The target is an SCP2 domain-containing protein from an unclassified Streptomyces.

Target sequence: MRLLSEEWLAERLRLGSALPVVPGATAVVQHEVHGDAGPARYFDDIREGRLTDSRLGVHPTPHAVIRYQRSVELAMLCGEIDAVSGVISGRITVEGDLNRLLPLVSVLQTPAAIEVLRQLNAVTSD

Starting nanobody, numbered sequentially along the chain: QVQLVESGGGLVQAGGSLRLSCGASGTITFVLIMGWYRQASGKQRELVASILKDGYAYYADSVKGRFTISRDNAKNTVYLQMNSLKPEDTAVYYCKASIVTGGYLRTYWGQGTQVTVSS

Backbone model:
Amino acid sequence: MRLLSEEWLAERLRLGSALPVVPGATAVVQHEVHGDAGPARYFDDIREGRLTDSRLGVHPTPHAVIRYQRSVELAMLCGEIDAVSGVISGRITVEGDLNRLLPLVSVLQTPAAIEVLRQLNAVTSD
Amino acid sequence: QVQLVESGGGLVQAGGSLRLSCGASGTITFVLIMGWYRQASGKQRELVASILKDGYAYYADSVKGRFTISRDNAKNTVYLQMNSLKPEDTAVYYCKASIVTGGYLRTYWGQGTQVTVSS
Repeated sequence: MRLLSEEWLAERLRLGSALPVVPGATAVVQHEVHGDAGPARYFDDIREGRLTDSRLGVHPTPHAVIRYQRSVELAMLCGEIDAVSGVISGRITVEGDLNRLLPLVSVLQTPAAIEVLRQLNAVTSD
Repeated sequence: QVQLVESGGGLVQAGGSLRLSCGASGTITFVLIMGWYRQASGKQRELVASILKDGYAYYADSVKGRFTISRDNAKNTVYLQMNSLKPEDTAVYYCKASIVTGGYLRTYWGQGTQVTVSS
């Protein structure tokens, strides 16, 4: 599956919909992924730690926006960077509602979320 | 409204030192991350160093051992001590901060300060 294609997002959604419940981890997150062909945009609708929708495009009312280069998406899939290390090193920029963002850190640190990335990486082509 | 103001840039000979500072002003609950980026002519902007509210610092490999980042949380100010400067350090240096105001995290950039290192 090509990175950031509709097919890739559909598989990502399928895997992420099976994550364990994390109470209060509810947010719409807009992604802006920059590359040679300009920015690719997709959003995640996360409810109680589970991905309930994820599509290409711009959500009209996101709770948060995260911005990074295409190479960072690939690095996160293969485990070279996690989200926290990406933010600290400035490779990932985050803006948004702090009360919505903080519970998402708990989701990202679960073994199930790490396994979603591994499974998705196995089917991703750049 | 939040503003970042850089100072301390200038012209210096190779081997010399400069100290940059950047103050955040306005309505601020707290400053989560402050850092310095630089952009040399014809190049992409790159991270130099960043520092968390708790004092944890990250450095680009090209500046480790020569540059030191620090912050004064009471003044919402970040400092970059640049020692053993080289001509390749010549760039516009930008302050960047991730700041919480009214429960919302936003990113702010300064206007930049020029650092020129002559050989």

All structures and outcomes here are computed predictions, and none has been checked by experiment.

## Trial 1: Positions 56 and 57

With Y56->S and A57->T in CDR2, the binder outperforms the starting design in silico. Y56 rested against target I88, whereas S56 has no stable partner, and neither alanine nor threonine at 57 keeps a contact. The contacts do not explain the gain, and neither substitution can be credited alone. Both are carried forward in the working design.

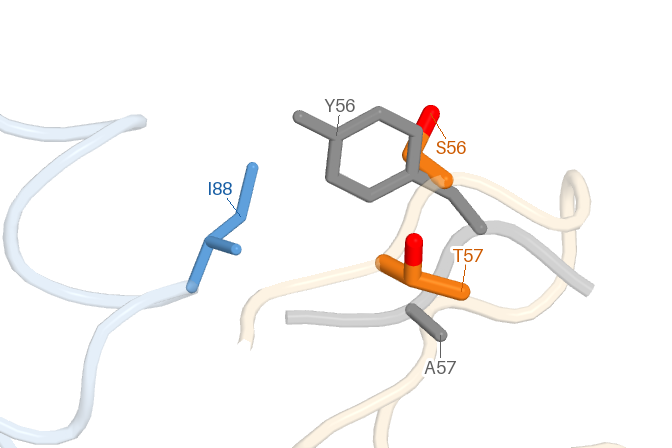
Y56->S and A57->T near target I88, with old side chains in gray, new ones in orange and target residues in blue. Only one of the repeated predictions is pictured each time, with dashes for its possible hydrogen bonds; the discussion ignores those that don't recur across predictions.

## Trial 2: Positions 104 and 105

The CDR3 pair Y104->T and L105->V scores far below the working design and is dropped. Binder Y104 lay against target G96 and D97, while L105 touched target V94 and formed a backbone hydrogen bond with G96. The variant cannot be placed reliably on the target. Shorter, beta-branched side chains may fit this strand poorly, though either substitution could be responsible.

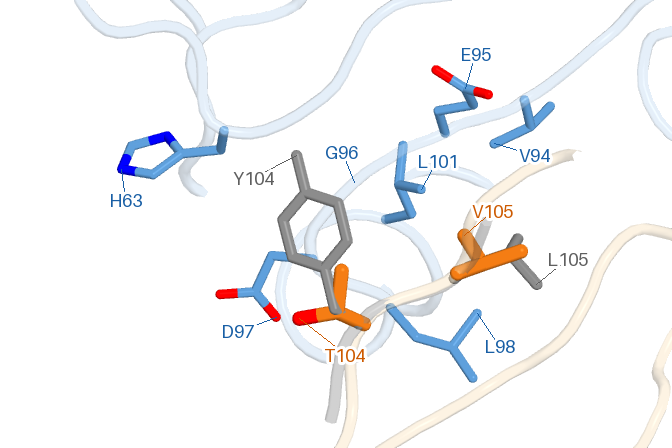
Y104->T and L105->V with target residues including V94, G96 and D97.

## Trial 3: Position 96

Predicted affinity falls sharply with K96->T, at the base of CDR3. The binder's lysine donated a hydrogen bond to target T93, and after the substitution no dependable binding mode emerges. Threonine may be too short to reach the target, or may support the loop differently. K96 stays.

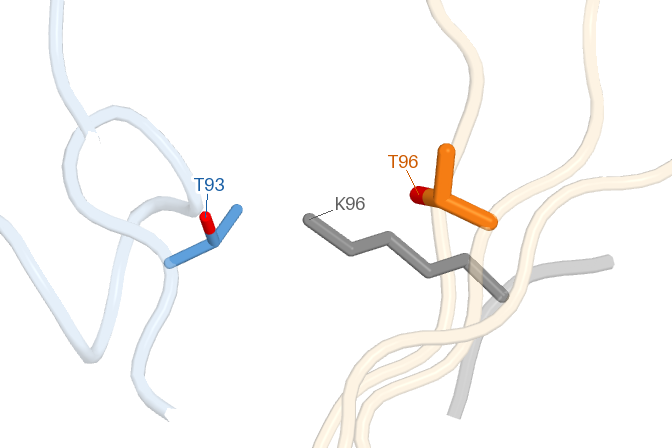
Binder K96->T beside target T93.

## Trial 4: Position 107

T107->D, in CDR3, is expected to enhance affinity and joins the working design. T107 lay against target E95 and hydrogen-bonded to it through the backbone, while D107 only grazes target T93 and V94.

Its neighbours take over at E95: binder Y104 now presses against it and hydrogen-bonds to it, and binder R106 forms a salt bridge. Meanwhile, binder I33 loses its packing with target V87, Y104 leaves target D97, and K96 gives up its bond to target T93. Better pairing of the acidic E95 plausibly outweighs these losses. The K96 bond is evidently dispensable here, so it may not be the whole explanation for trial 3.

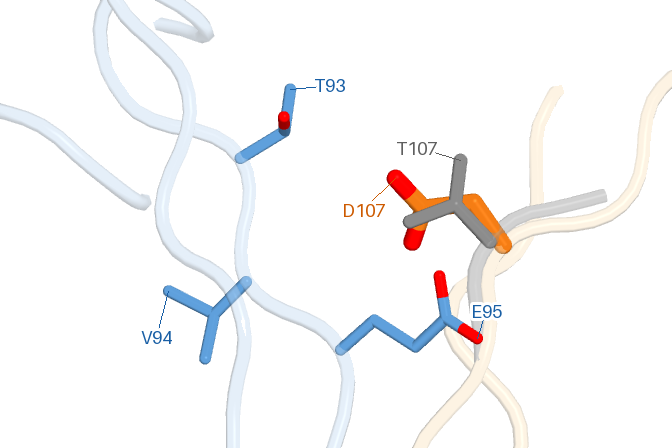
T107->D with target T93, V94 and E95.

## Trial 5: Position 30

F30->Y, in CDR1, underperforms by a wide margin in silico and is not kept. Binder F30 sat against target L98, but tyrosine hardly reaches it. The binder also shifts, and its Y104 loses the hydrogen bond to target E95. The added hydroxyl may be hard to accommodate beside a nonpolar leucine, disturbing the fit further along the interface.

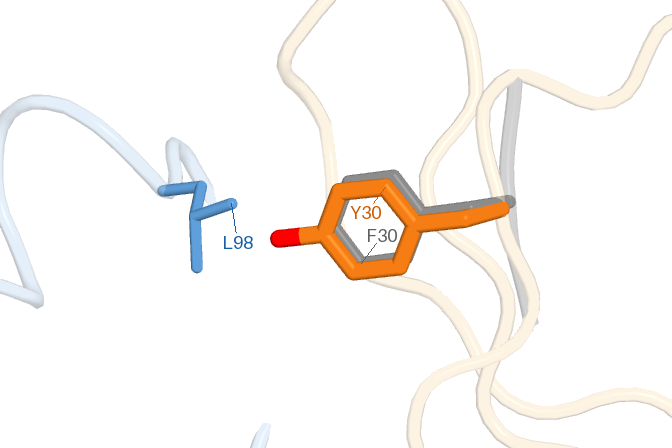
F30->Y next to target L98.

## Trial 6: Positions 30 and 57

Together, F30->M and T57->S leave predicted affinity about the same, and neither is adopted. M30 does not maintain the phenylalanine's contact with target L98, and S57 loses the threonine's faint touch on target I88. Since losing the L98 contact seems tolerable, tyrosine's cost in trial 5 more likely came from its extra bulk or polarity and the accompanying shift.

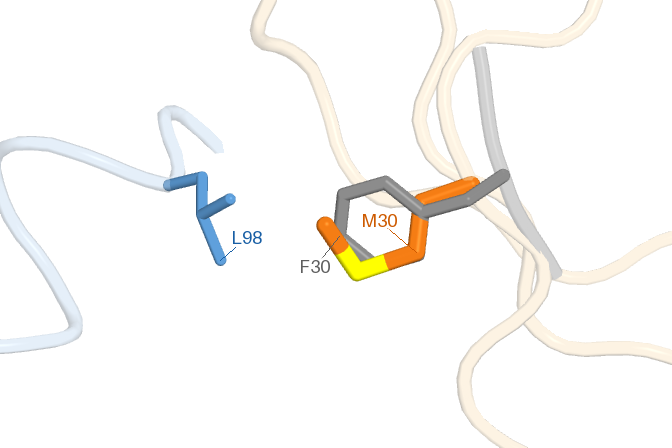
F30->M next to target L98.

## Trial 7: Position 104

Y104->Q is expected to reduce affinity greatly, so the tyrosine remains. It covered target E95 and G96 and hydrogen-bonded to E95. Glutamine instead lies against target D97 and bonds to its backbone. Binder R106 loses its salt bridge, and binder D107 gains a backbone hydrogen bond to E95 while bringing its own negative charge close. Trading an attractive charge pair for a repulsive one probably costs more than the new bonds return.

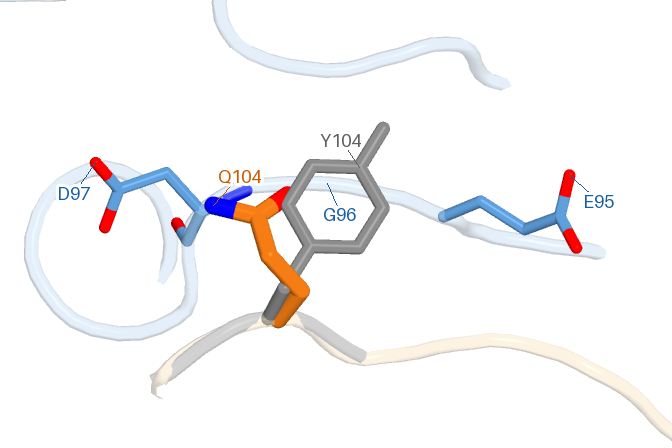
Y104->Q with target E95, G96 and D97.

## Trial 8: Position 58

The CDR2 substitution Y58->T scores below the working design and is set aside. The tyrosine spanned I88 and S89 on a target helix, whereas threonine only brushes I88. Binder I33 regains contact with target V87, apparently without compensating. A short side chain at 58 seems unable to cover this part of the helix.

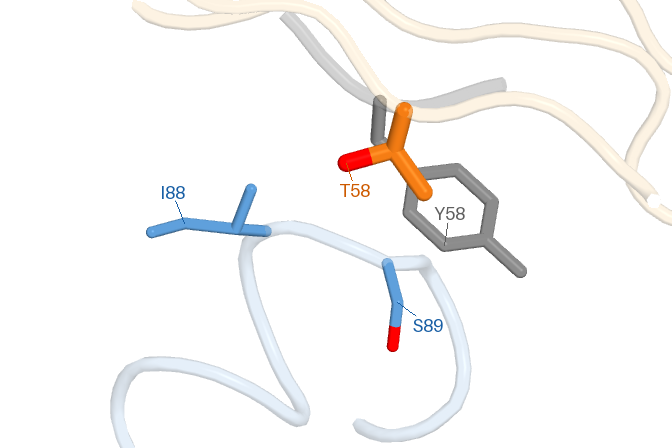
Y58->T beside target I88 and S89.

## Trial 9: Positions 58 and 105

When Y58->L is combined with L105->N, predicted affinity falls steeply, and both are discarded. L58 still meets target I88 and S89. N105 preserves the backbone bond to target G96, replaces leucine's packing against target V94 with a hydrogen bond to that residue's backbone, and touches target L98. Binder F30 loses L98, while I33 gains target V87.

Placing a polar amide among nonpolar side chains is a plausible cost, because it must shed water to sit there. The trial does not separate this from the effect of L58.

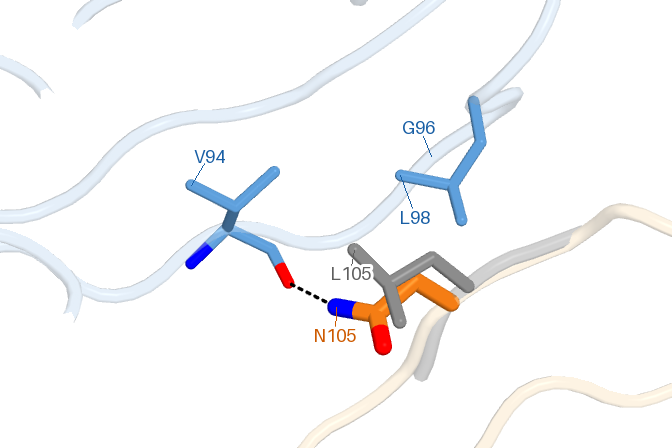
L105->N with target V94, G96 and L98.

## Trial 10: Position 104

On its own, Y104->T scores far below the working design and is rejected. Where tyrosine engaged target E95 and G96, the threonine variant has no trustworthy placement to inspect. This substitution could therefore have been enough to cause the drop in trial 2, although that binder lacked D107. The effect of L105->V remains unknown.

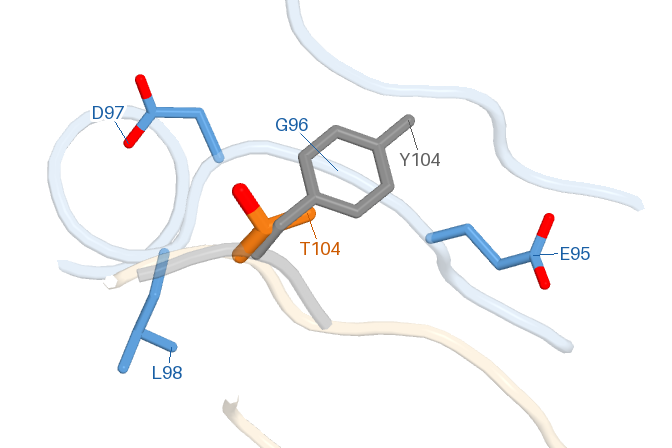
Y104->T with target E95, G96, D97 and L98.

## Trial 11: Position 104

Y104->W performs about as well as the working design in silico, and tyrosine is retained. Tryptophan lies over target G96 and D97, without the tyrosine's hydrogen bond to E95. Glycine has no side chain, so it leaves the strand's backbone open to a flat ring. Aromatic coverage of G96, which tyrosine and tryptophan share, may matter more than that particular hydrogen bond.

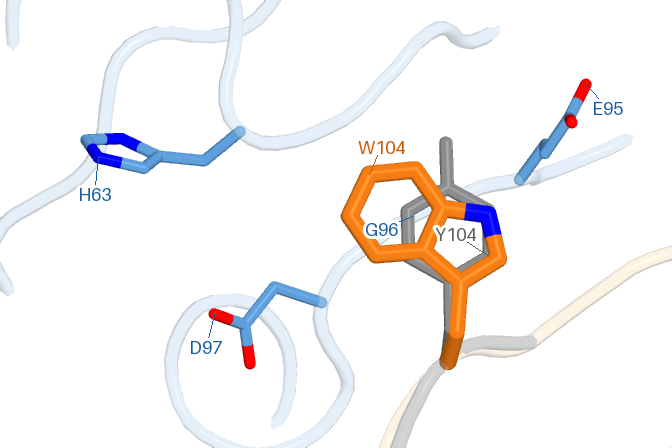
Y104->W with target H63, E95, G96 and D97.

## Trial 12: Positions 58 and 100

Pairing Y58->H in CDR2 with V100->W in CDR3 is expected to reduce affinity severely, and the working design is unchanged. Binder Y58 contacted target I88 and S89, and V100 contacted target L98. With both replaced, the binder's position becomes uncertain. Tryptophan could crowd the space that valine filled, or histidine could suit the helix poorly, and this trial alone cannot say which.

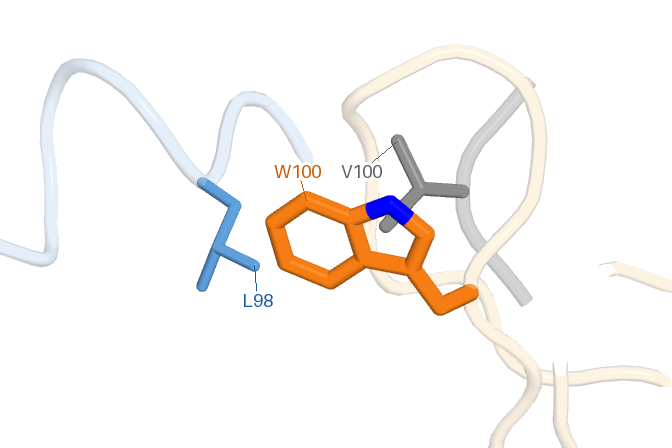
V100->W near target L98.

## Trial 13: Position 104

With Y104->S, the binder heavily underperforms in silico, so Y104 stays. The tyrosine's contacts with target E95 and G96 give way to a complex that cannot be modelled with confidence. Serine offers a hydroxyl but lacks the ring's reach and surface. Taken with glutamine, threonine and tryptophan, it suggests that this position needs a large aromatic side chain.

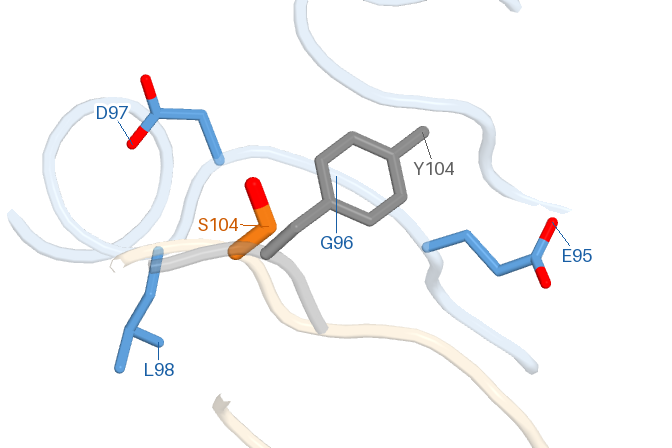
Y104->S with target E95, G96, D97 and L98.

## Trial 14: Position 58

Y58->H alone scores roughly level with the working design and is not carried forward. Like tyrosine, histidine reaches both target I88 and S89, so its smaller ring seems to supply the coverage that threonine lacked. This points to V100->W as the damaging substitution in trial 12, at least alongside H58, perhaps because it is too bulky beside target L98.

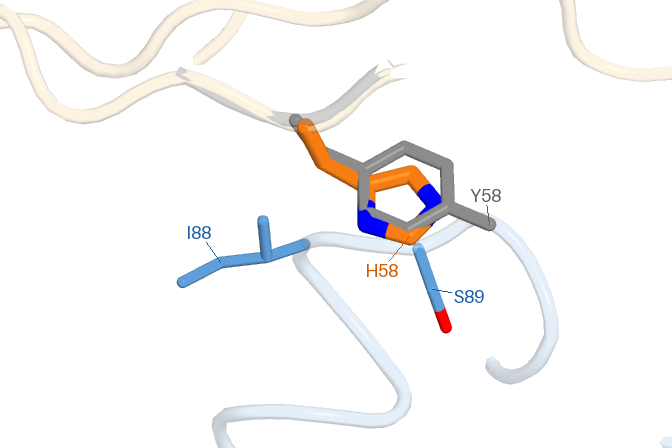
Y58->H beside target I88 and S89.

## Trial 15: Position 33

Predicted affinity rises with I33->L in CDR1, which enters the working design. Isoleucine made only marginal contact with target V87, while leucine settles against target I88. The two side chains are alike in size and hydrophobicity but branch at different carbons. The gain therefore probably comes from shape, with leucine better matched to this nonpolar part of the helix.

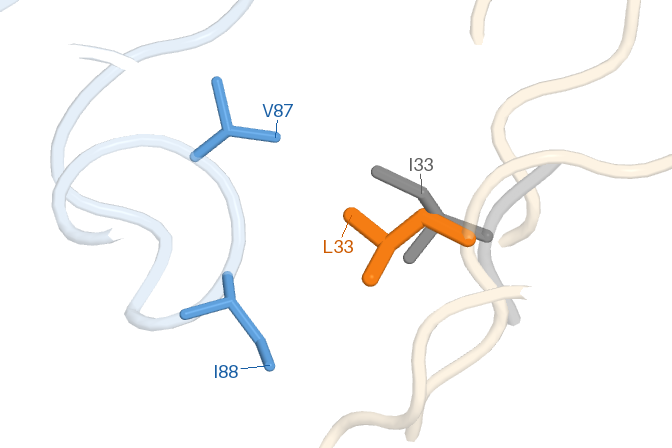
I33->L with target V87 and I88.

## Trial 16: Positions 103 and 106

A binder carrying G103->S and R106->Y in CDR3 underperforms the working design in silico, and neither substitution is kept. S103 retains the backbone bond to target L98 and adds a hydrogen bond to target D97. Y106 only skims target E95, where arginine formed a salt bridge. Binder Y104 also loses its hold on E95 and meets D97 instead, and L33 loses target I88. Weaker engagement of E95 is a likely cause, but the two substitutions are not tested separately.

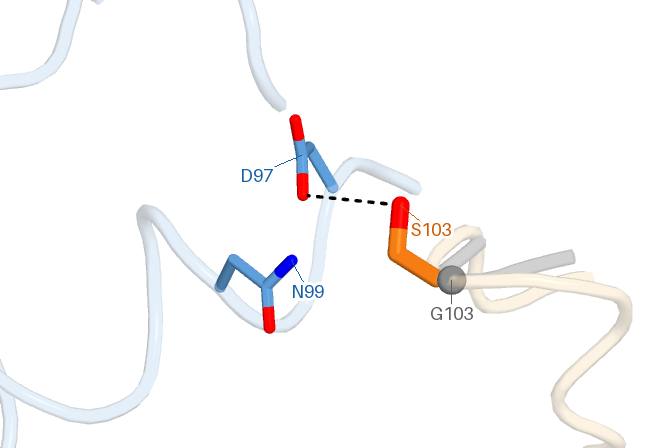
G103->S near target D97 and N99.

## Trial 17: Position 57

T57->Y, in CDR2, makes little difference to predicted affinity, and T57 remains. Both residues have only a glancing contact with target I88. That so much added bulk changes so little suggests that this side chain points mostly away from the interface.

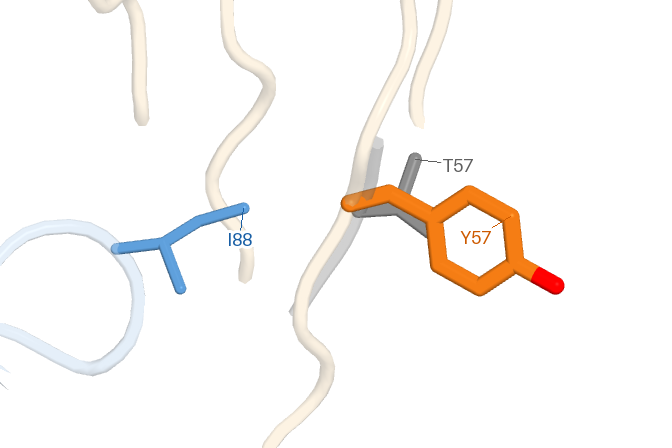
T57->Y near target I88.

## What the target asks of a binder

The best design overall carries Y56->S, A57->T, T107->D and I33->L. It scores far above the starting design, and its interface is predicted with confidence.

Final sequence: QVQLVESGGGLVQAGGSLRLSCGASGTITFVLLMGWYRQASGKQRELVASILKDGSTYYADSVKGRFTISRDNAKNTVYLQMNSLKPEDTAVYYCKASIVTGGYLRDYWGQGTQVTVSS

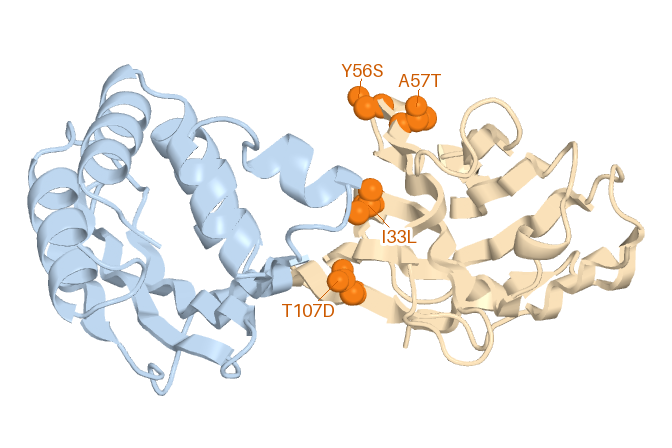
The final complex, with the target in pale blue, the binder in pale orange and side chains that differ from the start as orange spheres.

Along the target strand from V94 to D97, and at the adjoining L98, the predictions favor a closely paired CDR3. Binder G103 and L105 form backbone hydrogen bonds with target L98 and G96, respectively. Position 104 does best with a large aromatic ring, tyrosine or tryptophan, over G96. Aspartate is preferred to threonine at 107, apparently because it lets Y104 and the positive R106 engage target E95. Keeping R106, a nonpolar L105 against target V94 and a compact V100 against target L98 also looks favorable, though that evidence comes from paired substitutions.

At the target helix around I88 and S89, the predictions favor leucine at binder position 33 and a side chain at 58 that covers both residues, such as tyrosine or histidine. Binder L47, L52 and S50 complete this patch, the last by bonding to the I88 backbone, but they were never varied. Position 57 appears tolerant, and 56 does not need its ring.

The predictions argue against small or nonaromatic polar residues at binder position 104, threonine at 58 or 96, and tyrosine at 30, where phenylalanine and apparently methionine fit. They also caution against judging a substitution by the hydrogen bonds it adds, since several variants gain one and still score lower as packing or charge pairing is lost nearby.